The binder, an antibody Fv, covers a largely helical surface of an HPt domain-containing protein from Oscillospiraceae. Helices from the beginning, middle and end of the target sequence meet here, exposing alanines, prolines and leucines among polar side chains, many of them glutamines. Every structure and outcome below reflects how a predictive model sees this interface, and none is a laboratory measurement.

Target sequence: MDSDALLAALPQTGVAVSEALNRFMGNQELYLSFLLRLPQAMELPAIRQALQQQQADVFYTKIHNLKGLSGNLSLLPIAQLSQQLLEEYREHGLNHPQRLESILQQIDAAAAPLIQLLKQYGAVFPQGGPL

Starting Fv: VH: DVQLQESGPSLVKPSQTLSLTCSVTGDSITTGNWSWIRKFPGNRLEYMGYVLGSTYKAYNPSLKSRISITRDTSKNQYYLDLNSVTTEDTATYYCANLLKGYWGQGTLVTVSA VL: DIVLTQSPATLSVTPGNSVSLSCRASQSVYKGLHWYQQKSHESPRLLIKAASIRESGIPSRFSGSGSGTDFTLSINSVETEDFGMYFCQQVYERPFTFGGGTKLEIK

Predicted starting complex, target first:
Amino acid sequence: MDSDALLAALPQTGVAVSEALNRFMGNQELYLSFLLRLPQAMELPAIRQALQQQQADVFYTKIHNLKGLSGNLSLLPIAQLSQQLLEEYREHGLNHPQRLESILQQIDAAAAPLIQLLKQYGAVFPQGGPL
Amino acid sequence: DVQLQESGPSLVKPSQTLSLTCSVTGDSITTGNWSWIRKFPGNRLEYMGYVLGSTYKAYNPSLKSRISITRDTSKNQYYLDLNSVTTEDTATYYCANLLKGYWGQGTLVTVSA
Amino acid sequence: DIVLTQSPATLSVTPGNSVSLSCRASQSVYKGLHWYQQKSHESPRLLIKAASIRESGIPSRFSGSGSGTDFTLSINSVETEDFGMYFCQQVYERPFTFGGGTKLEIK
């Protein structure tokens, strides 16, 4: 299983690979290097912690970063859900925590098959940590 | 084992809405890629669209505002609605899980006056 | 939309012989191509994913090759159970289009 096989599997998880490769000037290796760091870069546990502790500024900063990350990598389901998080926050802040958690659960569901593919591909964290 | 089964009417009149149900057993629709594909007379296959377990949806642009794919997780079912059908929509309709390669048996829907 | 052209439309073969089925894409899909088998009155069956990766449970006589625009499904020593329709599908870019199919039939 090589990088071309991973790129072939990604679109079925909702990743717009052709759009992303255009943005990366056709550089598959660079694009994949960002994808391999995705589980750490999303910081979903930290987003949940900020919600639980009612840390509004931290929560906003991290979901804004998640939206930017998912958009740059063309992770369309995660980008759409991150936008929904931002819209809910803009309208209600942290006052509807069950709604925010529901959207985070959908992000988990969107990310899971992608993370599983990255693990099957022999993804190695740069610090040697697990996926 | 995972099974997908299509159900719905076999005959629909032009201009009406075609509505189909895919019943899934052995797996949860809360994860995965849940697609509709159709096969026209003459063996031409068309990918219609999907809903992901995350509720994200994507449709074939050729079907644009005519198509809607929805789901009911409590019934473990997902649905196809195709509006304003014509005789050109006569086909065998399949539900499928693209990531796992599972397909239903297909249901023939004929559109005629 | 990416157009996939399968050839030949029909392939007649005597059991025991080997065959190759062609699928050509209108633009590069890298290795984003799947092969399916559909026998009469059955659901499609995934054979090969990502151009060359055999799906679990698929006999070793099936193999796939190619990348970019030119893809081949090979069946070494065709068996009587192999007759039916074969479709390629690109999964690189939405909508995930299919080829027109090759009918494999007994000679």

Binder residues carry HC or LC for the heavy or light chain, and unprefixed residues belong to the target. Numbering is sequential along each chain and follows no antibody scheme. Initially, CDR-H2 lies against L76, P77, Q80 and the helix bearing Q106, A109 and A110. The light chain covers the N-terminal region, and both HC N33 and LC H34 hydrogen-bond to Q12. Each variant is compared with its parent, the best design up to that point.

## Variant 1: LC Y30R

LC Y30R is predicted to bind more tightly than the starting design. The tyrosine in CDR-L1 rests against Q28, whereas the arginine hydrogen-bonds to Q28 and also lies along L21. Arginine combines an aliphatic stem with a polar tip, which probably suits a patch where a leucine adjoins a glutamine. This variant becomes the parent.

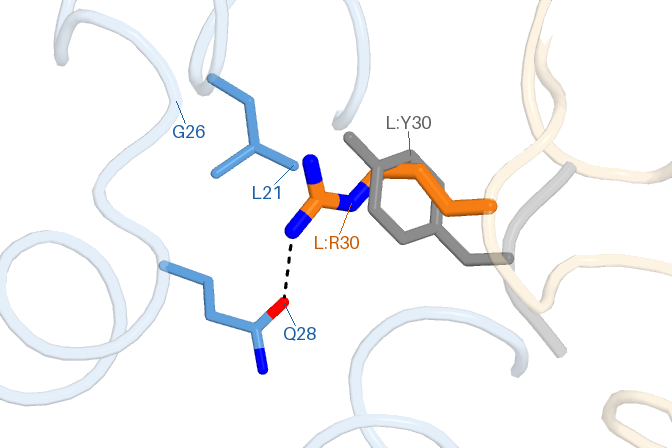
LC Y30R is shown with the old side chain in gray, the new one in orange, and target residues L21, G26 and Q28 in blue. Each close-up shows one of several predicted models, with close polar atoms joined by dashes; the text goes by what most predictions agree on, which may be fewer bonds.

## Variant 2: HC T55P, LC K49E/Y92N

HC T55P with LC K49E/Y92N comes out behind in the prediction. Proline lacks the hydroxyl of HC T55, and the hydrogen bond to Q106 disappears. LC N92 only grazes P11 and S18, where the tyrosine packs against V17 and S18, and the framework mutation LC K49E removes a marginal contact with Y121. LC R30 also loses its bond to Q28. Any of these losses could contribute, and the parent is retained.

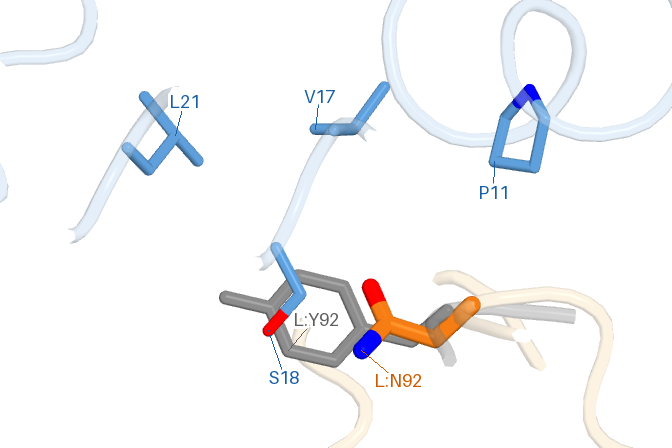
LC Y92N is shown beside target residues P11, V17, S18 and L21.

## Variant 3: HC Y56N

HC Y56N is inferior by the score and is not kept. The tyrosine spans L76, P77 and Q80, but asparagine reaches only P77, and nearby HC S54 loses its packing against A109 and A110. A broad ring appears to cover this partly nonpolar patch better than a short amide, and may also help to seat the rest of CDR-H2.

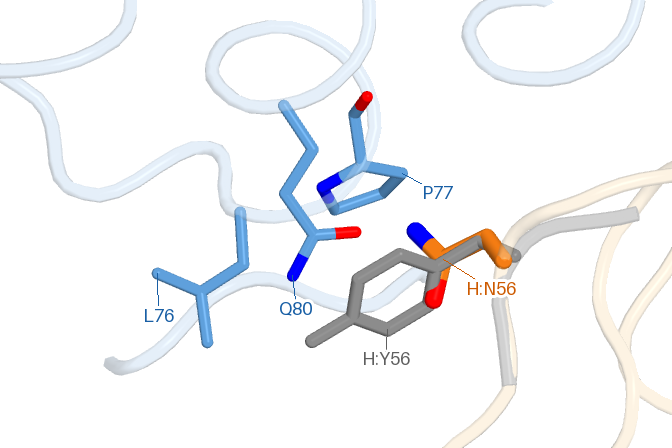
HC Y56N is shown with target residues L76, P77 and Q80.

## Variant 4: HC N33D, LC A50D/E93Y

Combining HC N33D with LC A50D/E93Y is predicted to diminish binding greatly. In the parent, HC N33 hydrogen-bonds to the backbone and side chain of Q12, LC A50 touches A5, and LC E93 bonds to S18. The variant cannot be placed reliably on the target, so there are no new contacts to explain the result. An added carboxylate near A5 and the acidic D4 could be unfavorable, but this is conjecture. The mutations are discarded.

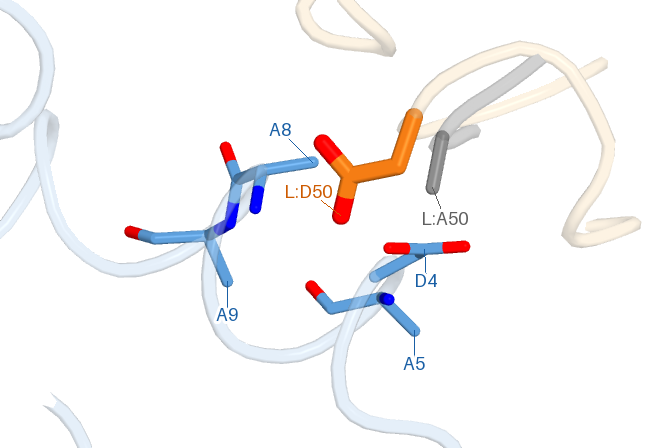
LC A50D is shown near target residues D4, A5, A8 and A9, with the variant superimposed on the parent's pose.

## Variant 5: HC L52Y/S54L, LC E93D

HC L52Y/S54L with LC E93D comes out ahead in the prediction. Where HC L52 meets only P77, the tyrosine fits among T13, P77, A110 and P113 and hydrogen-bonds to the backbones of T13 and A110. HC L54 lies against Q106 and A109, in place of the serine's contacts with A109 and A110. LC D93 preserves the bond to S18 and adds packing there. Elsewhere, LC K31 gains a salt bridge with D4, while LC A50 leaves A5.

The tyrosine is a plausible main contributor, with a ring to fill a nonpolar recess and a hydroxyl to satisfy backbone groups, but its effect is not isolated. All three mutations pass into the new parent.

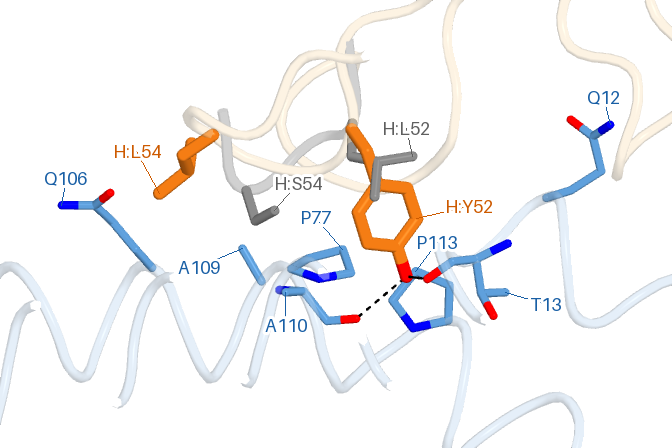
HC L52Y/S54L is shown among target residues T13, P77, Q106, A109, A110 and P113.

## Variant 6: LC F96W

LC F96W leaves predicted binding essentially unchanged. Tryptophan keeps the phenylalanine's contact with P11 and extends to Q12. However, HC N33 loses its packing and side-chain hydrogen bond with Q12, and LC V91 loses contact with A8. The larger ring seems to exchange one set of interactions for another, and the parent keeps phenylalanine.

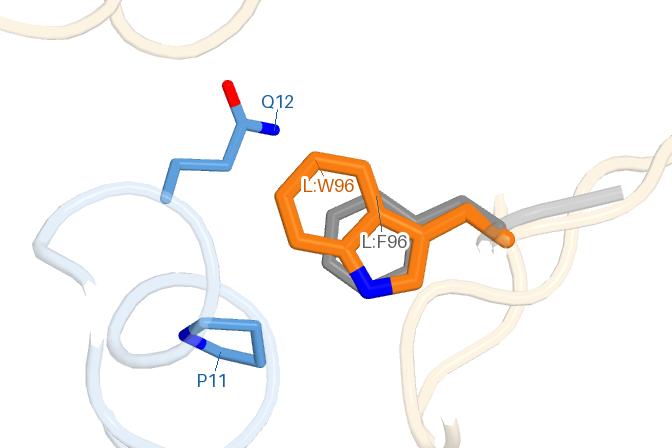
LC F96W is shown next to target residues P11 and Q12.

## Variant 7: HC N33L, LC H34N/Y92H

By the score, HC N33L with LC H34N/Y92H is far inferior, and the parent stands. Before mutation, HC N33 bonds to Q12, LC H34 brushes A8, and LC Y92 covers V17 and S18. No dependable arrangement of the complex emerges afterward, so the cause remains uncertain. A leucine side chain cannot reproduce the asparagine's hydrogen bonds, although the light-chain mutations may matter as well.

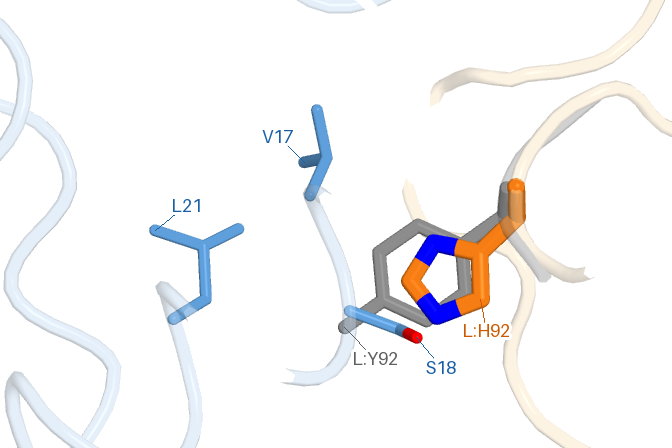
LC Y92H is shown with target residues V17, S18 and L21, the variant being overlaid on the parent's pose.

## Variant 8: HC Y56N

HC Y56N, now in the parent from variant 5, is predicted to bind more weakly. The asparagine touches P77 and this time hydrogen-bonds to Q80, but gives up the ring's packing against L76 and Q80. LC A50 regains A5, while HC N33 loses its bond to the Q12 side chain. Agreement across two backgrounds suggests that a polar contact does not replace aromatic coverage here. The tyrosine stays.

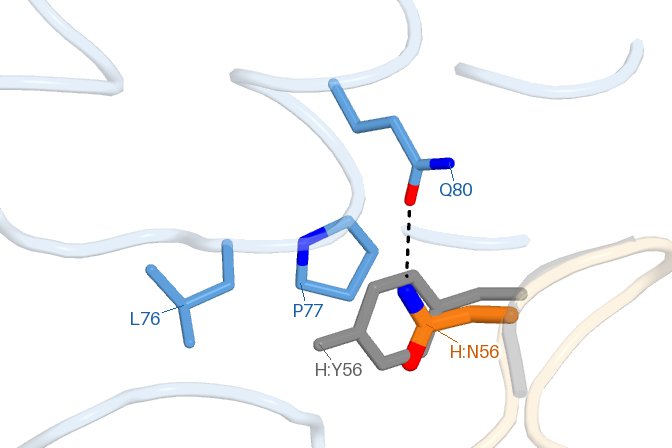
HC Y56N is drawn against target residues L76, P77 and Q80.

## Variant 9: HC Y52V/Y56F, LC Y92R

HC Y52V/Y56F with LC Y92R falls behind the parent in the prediction. HC V52 retains only packing with T13 and makes no backbone hydrogen bonds. HC F56 still covers L76 and P77 but misses Q80, and LC R92 replaces packing against V17 and S18 with a bond to S18.

New contacts form from HC T31 to A112, HC Y50 to the P11 backbone and LC A50 to A5. Against these, HC N33 loses its bond to the Q12 side chain, LC R30 leaves L21, and the salt bridge from LC K31 to D4 breaks. Reduced tyrosine packing is a likely cost, though no single mutation can be blamed, and none is retained.

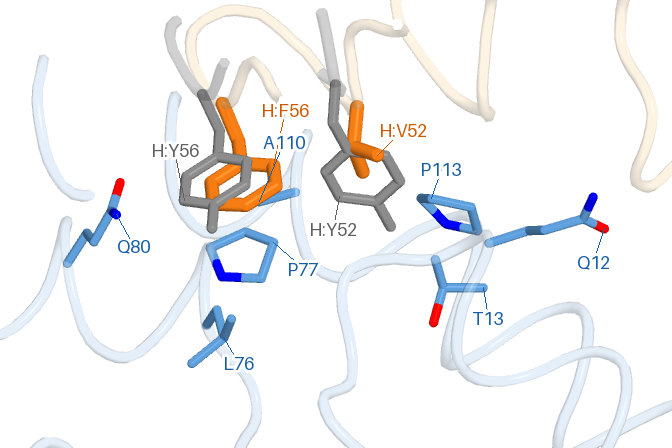
HC Y52V/Y56F is shown with target residues T13, L76, P77, Q80, A110 and P113.

## Variant 10: LC A50Y

LC A50Y is predicted to diminish binding and is set aside. The alanine touches D4, whereas the tyrosine lies over A8 and A9 and hydrogen-bonds to Q12. HC N33 loses its packing and side-chain bond with that glutamine. LC R30 moves from L21 to L7 and forms a salt bridge with D4, and LC K31 gains one with D2. The bulky ring may force a rearrangement that costs more than the new contacts return.

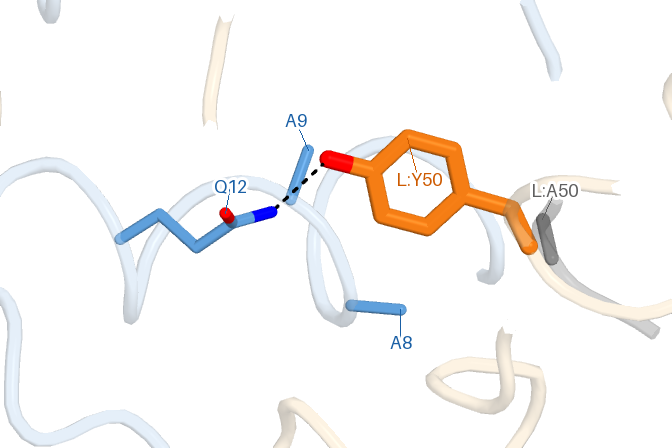
LC A50Y is shown with target residues A8, A9 and Q12, with the parent superimposed on the new pose.

## Variant 11: HC G53Y/L98Q, LC A50Y

HC G53Y/L98Q together with LC A50Y is inferior by the score. HC Y53 turns a glancing contact with A109 into packing, while HC Q98 loses the leucine's faint contact with Q12. LC Y50 again covers A8 and A9 in place of D4, and LC R30 again engages D4 and L7. HC N33 now loses its hold on Q12, including the backbone bond. The resemblance to variant 10 points to LC A50Y, without excluding the heavy-chain mutations. The parent is unchanged.

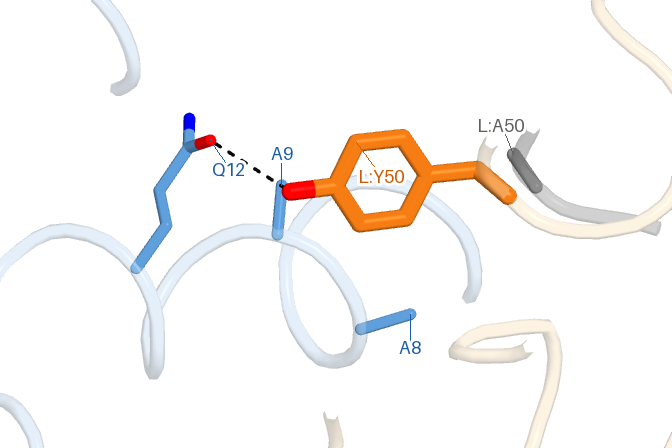
LC A50Y is drawn beside target residues A8, A9 and Q12, with the parent overlaid on this variant's pose.

## Variant 12: LC G32V

LC G32V is predicted to boost binding. The glycine makes no persistent contact, whereas valine reaches L7 and A8. LC V91 shifts from A8 to P11, and LC Y92 gains a main-chain hydrogen bond with the S18 backbone. A compact hydrophobic group probably fills unused space against the helix and helps CDR-L3 to settle. The mutation is carried forward.

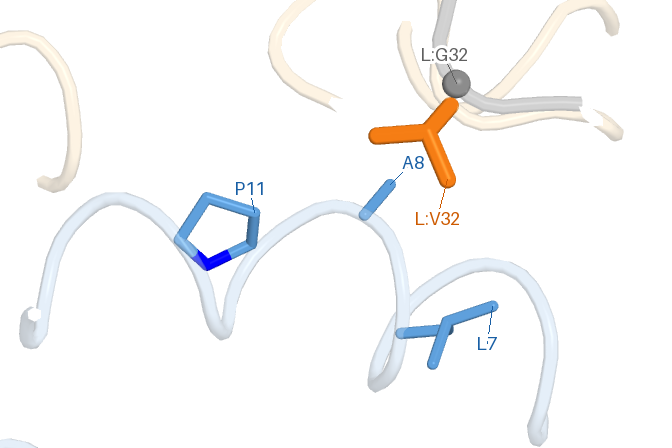
LC G32V is shown facing target residues L7, A8 and P11.

## Variant 13: HC L54M

HC L54M is about level with the parent by the score. Methionine lies against Q106 and A109 just as leucine does, suggesting that either medium-sized nonpolar side chain serves on this helix face. Leucine is retained.

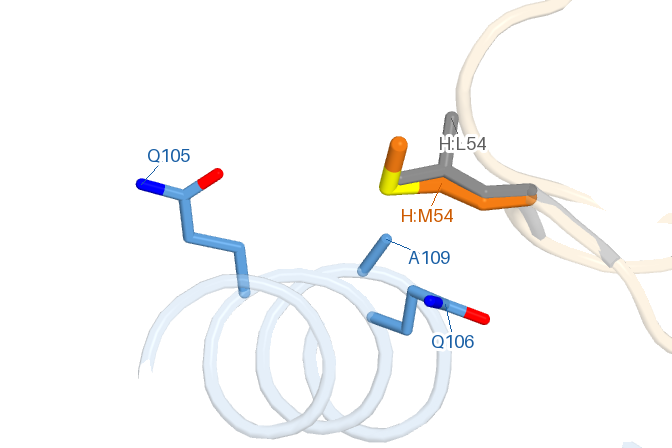
HC L54M is shown with target residues Q105, Q106 and A109.

## Variant 14: LC D93E

The reversion LC D93E makes no appreciable difference to the prediction. Glutamate keeps the packing against S18 but lacks the aspartate's hydrogen bond, which therefore seems to contribute little in this background. The parent keeps aspartate.

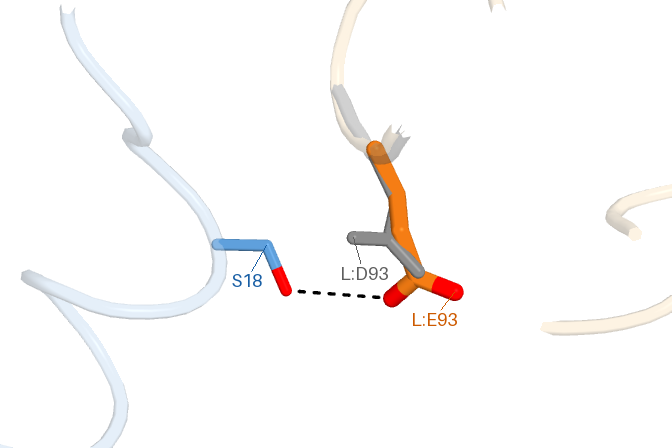
LC D93E is shown beside target residue S18.

## The resulting design and the target's preferences

The best design is variant 12, which carries HC L52Y/S54L and LC Y30R/G32V/E93D. It is far superior to the starting Fv by the score, and its interface is predicted with confidence.

Final Fv: VH: DVQLQESGPSLVKPSQTLSLTCSVTGDSITTGNWSWIRKFPGNRLEYMGYVYGLTYKAYNPSLKSRISITRDTSKNQYYLDLNSVTTEDTATYYCANLLKGYWGQGTLVTVSA VL: DIVLTQSPATLSVTPGNSVSLSCRASQSVRKVLHWYQQKSHESPRLLIKAASIRESGIPSRFSGSGSGTDFTLSINSVETEDFGMYFCQQVYDRPFTFGGGTKLEIK

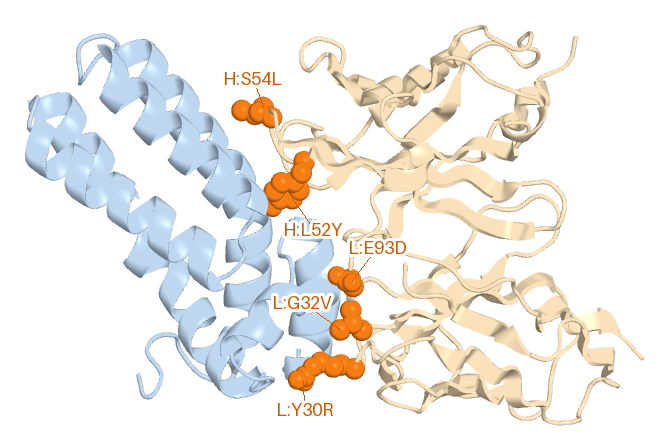
The whole final complex is shown with the target in pale blue, the binder in pale orange, and side chains that differ from the start as orange spheres.

In the heavy chain, the predictions favor aromatic coverage around P77. HC Y56 spans the patch from L76 to Q80, and HC Y52 combines packing with bonds to the T13 and A110 backbones, although its support comes from combined mutations. Leucine or methionine suits HC 54, beside the bond from HC T55 to Q106. The amide of HC N33 appears worth preserving at Q12, since both variants that replace it fall far behind, albeit with other mutations present.

In the light chain, the predictions favor a compact hydrophobic residue at LC 32, against L7 and A8, and arginine at LC 30, which in the final model lies along L21 and bonds to the G26 backbone. LC K31 pairs with D4, and LC Y92 covers V17 and S18. Either acidic residue serves at LC 93, and either phenylalanine or tryptophan at LC 96.

The changes to avoid are a short amide at HC 56, a bulky ring at LC 50 and, less certainly, replacement of HC N33, HC Y52 or LC Y92. On this surface, added bulk is predicted to help most where it fills vacant space and leaves the contacts around Q12 in place.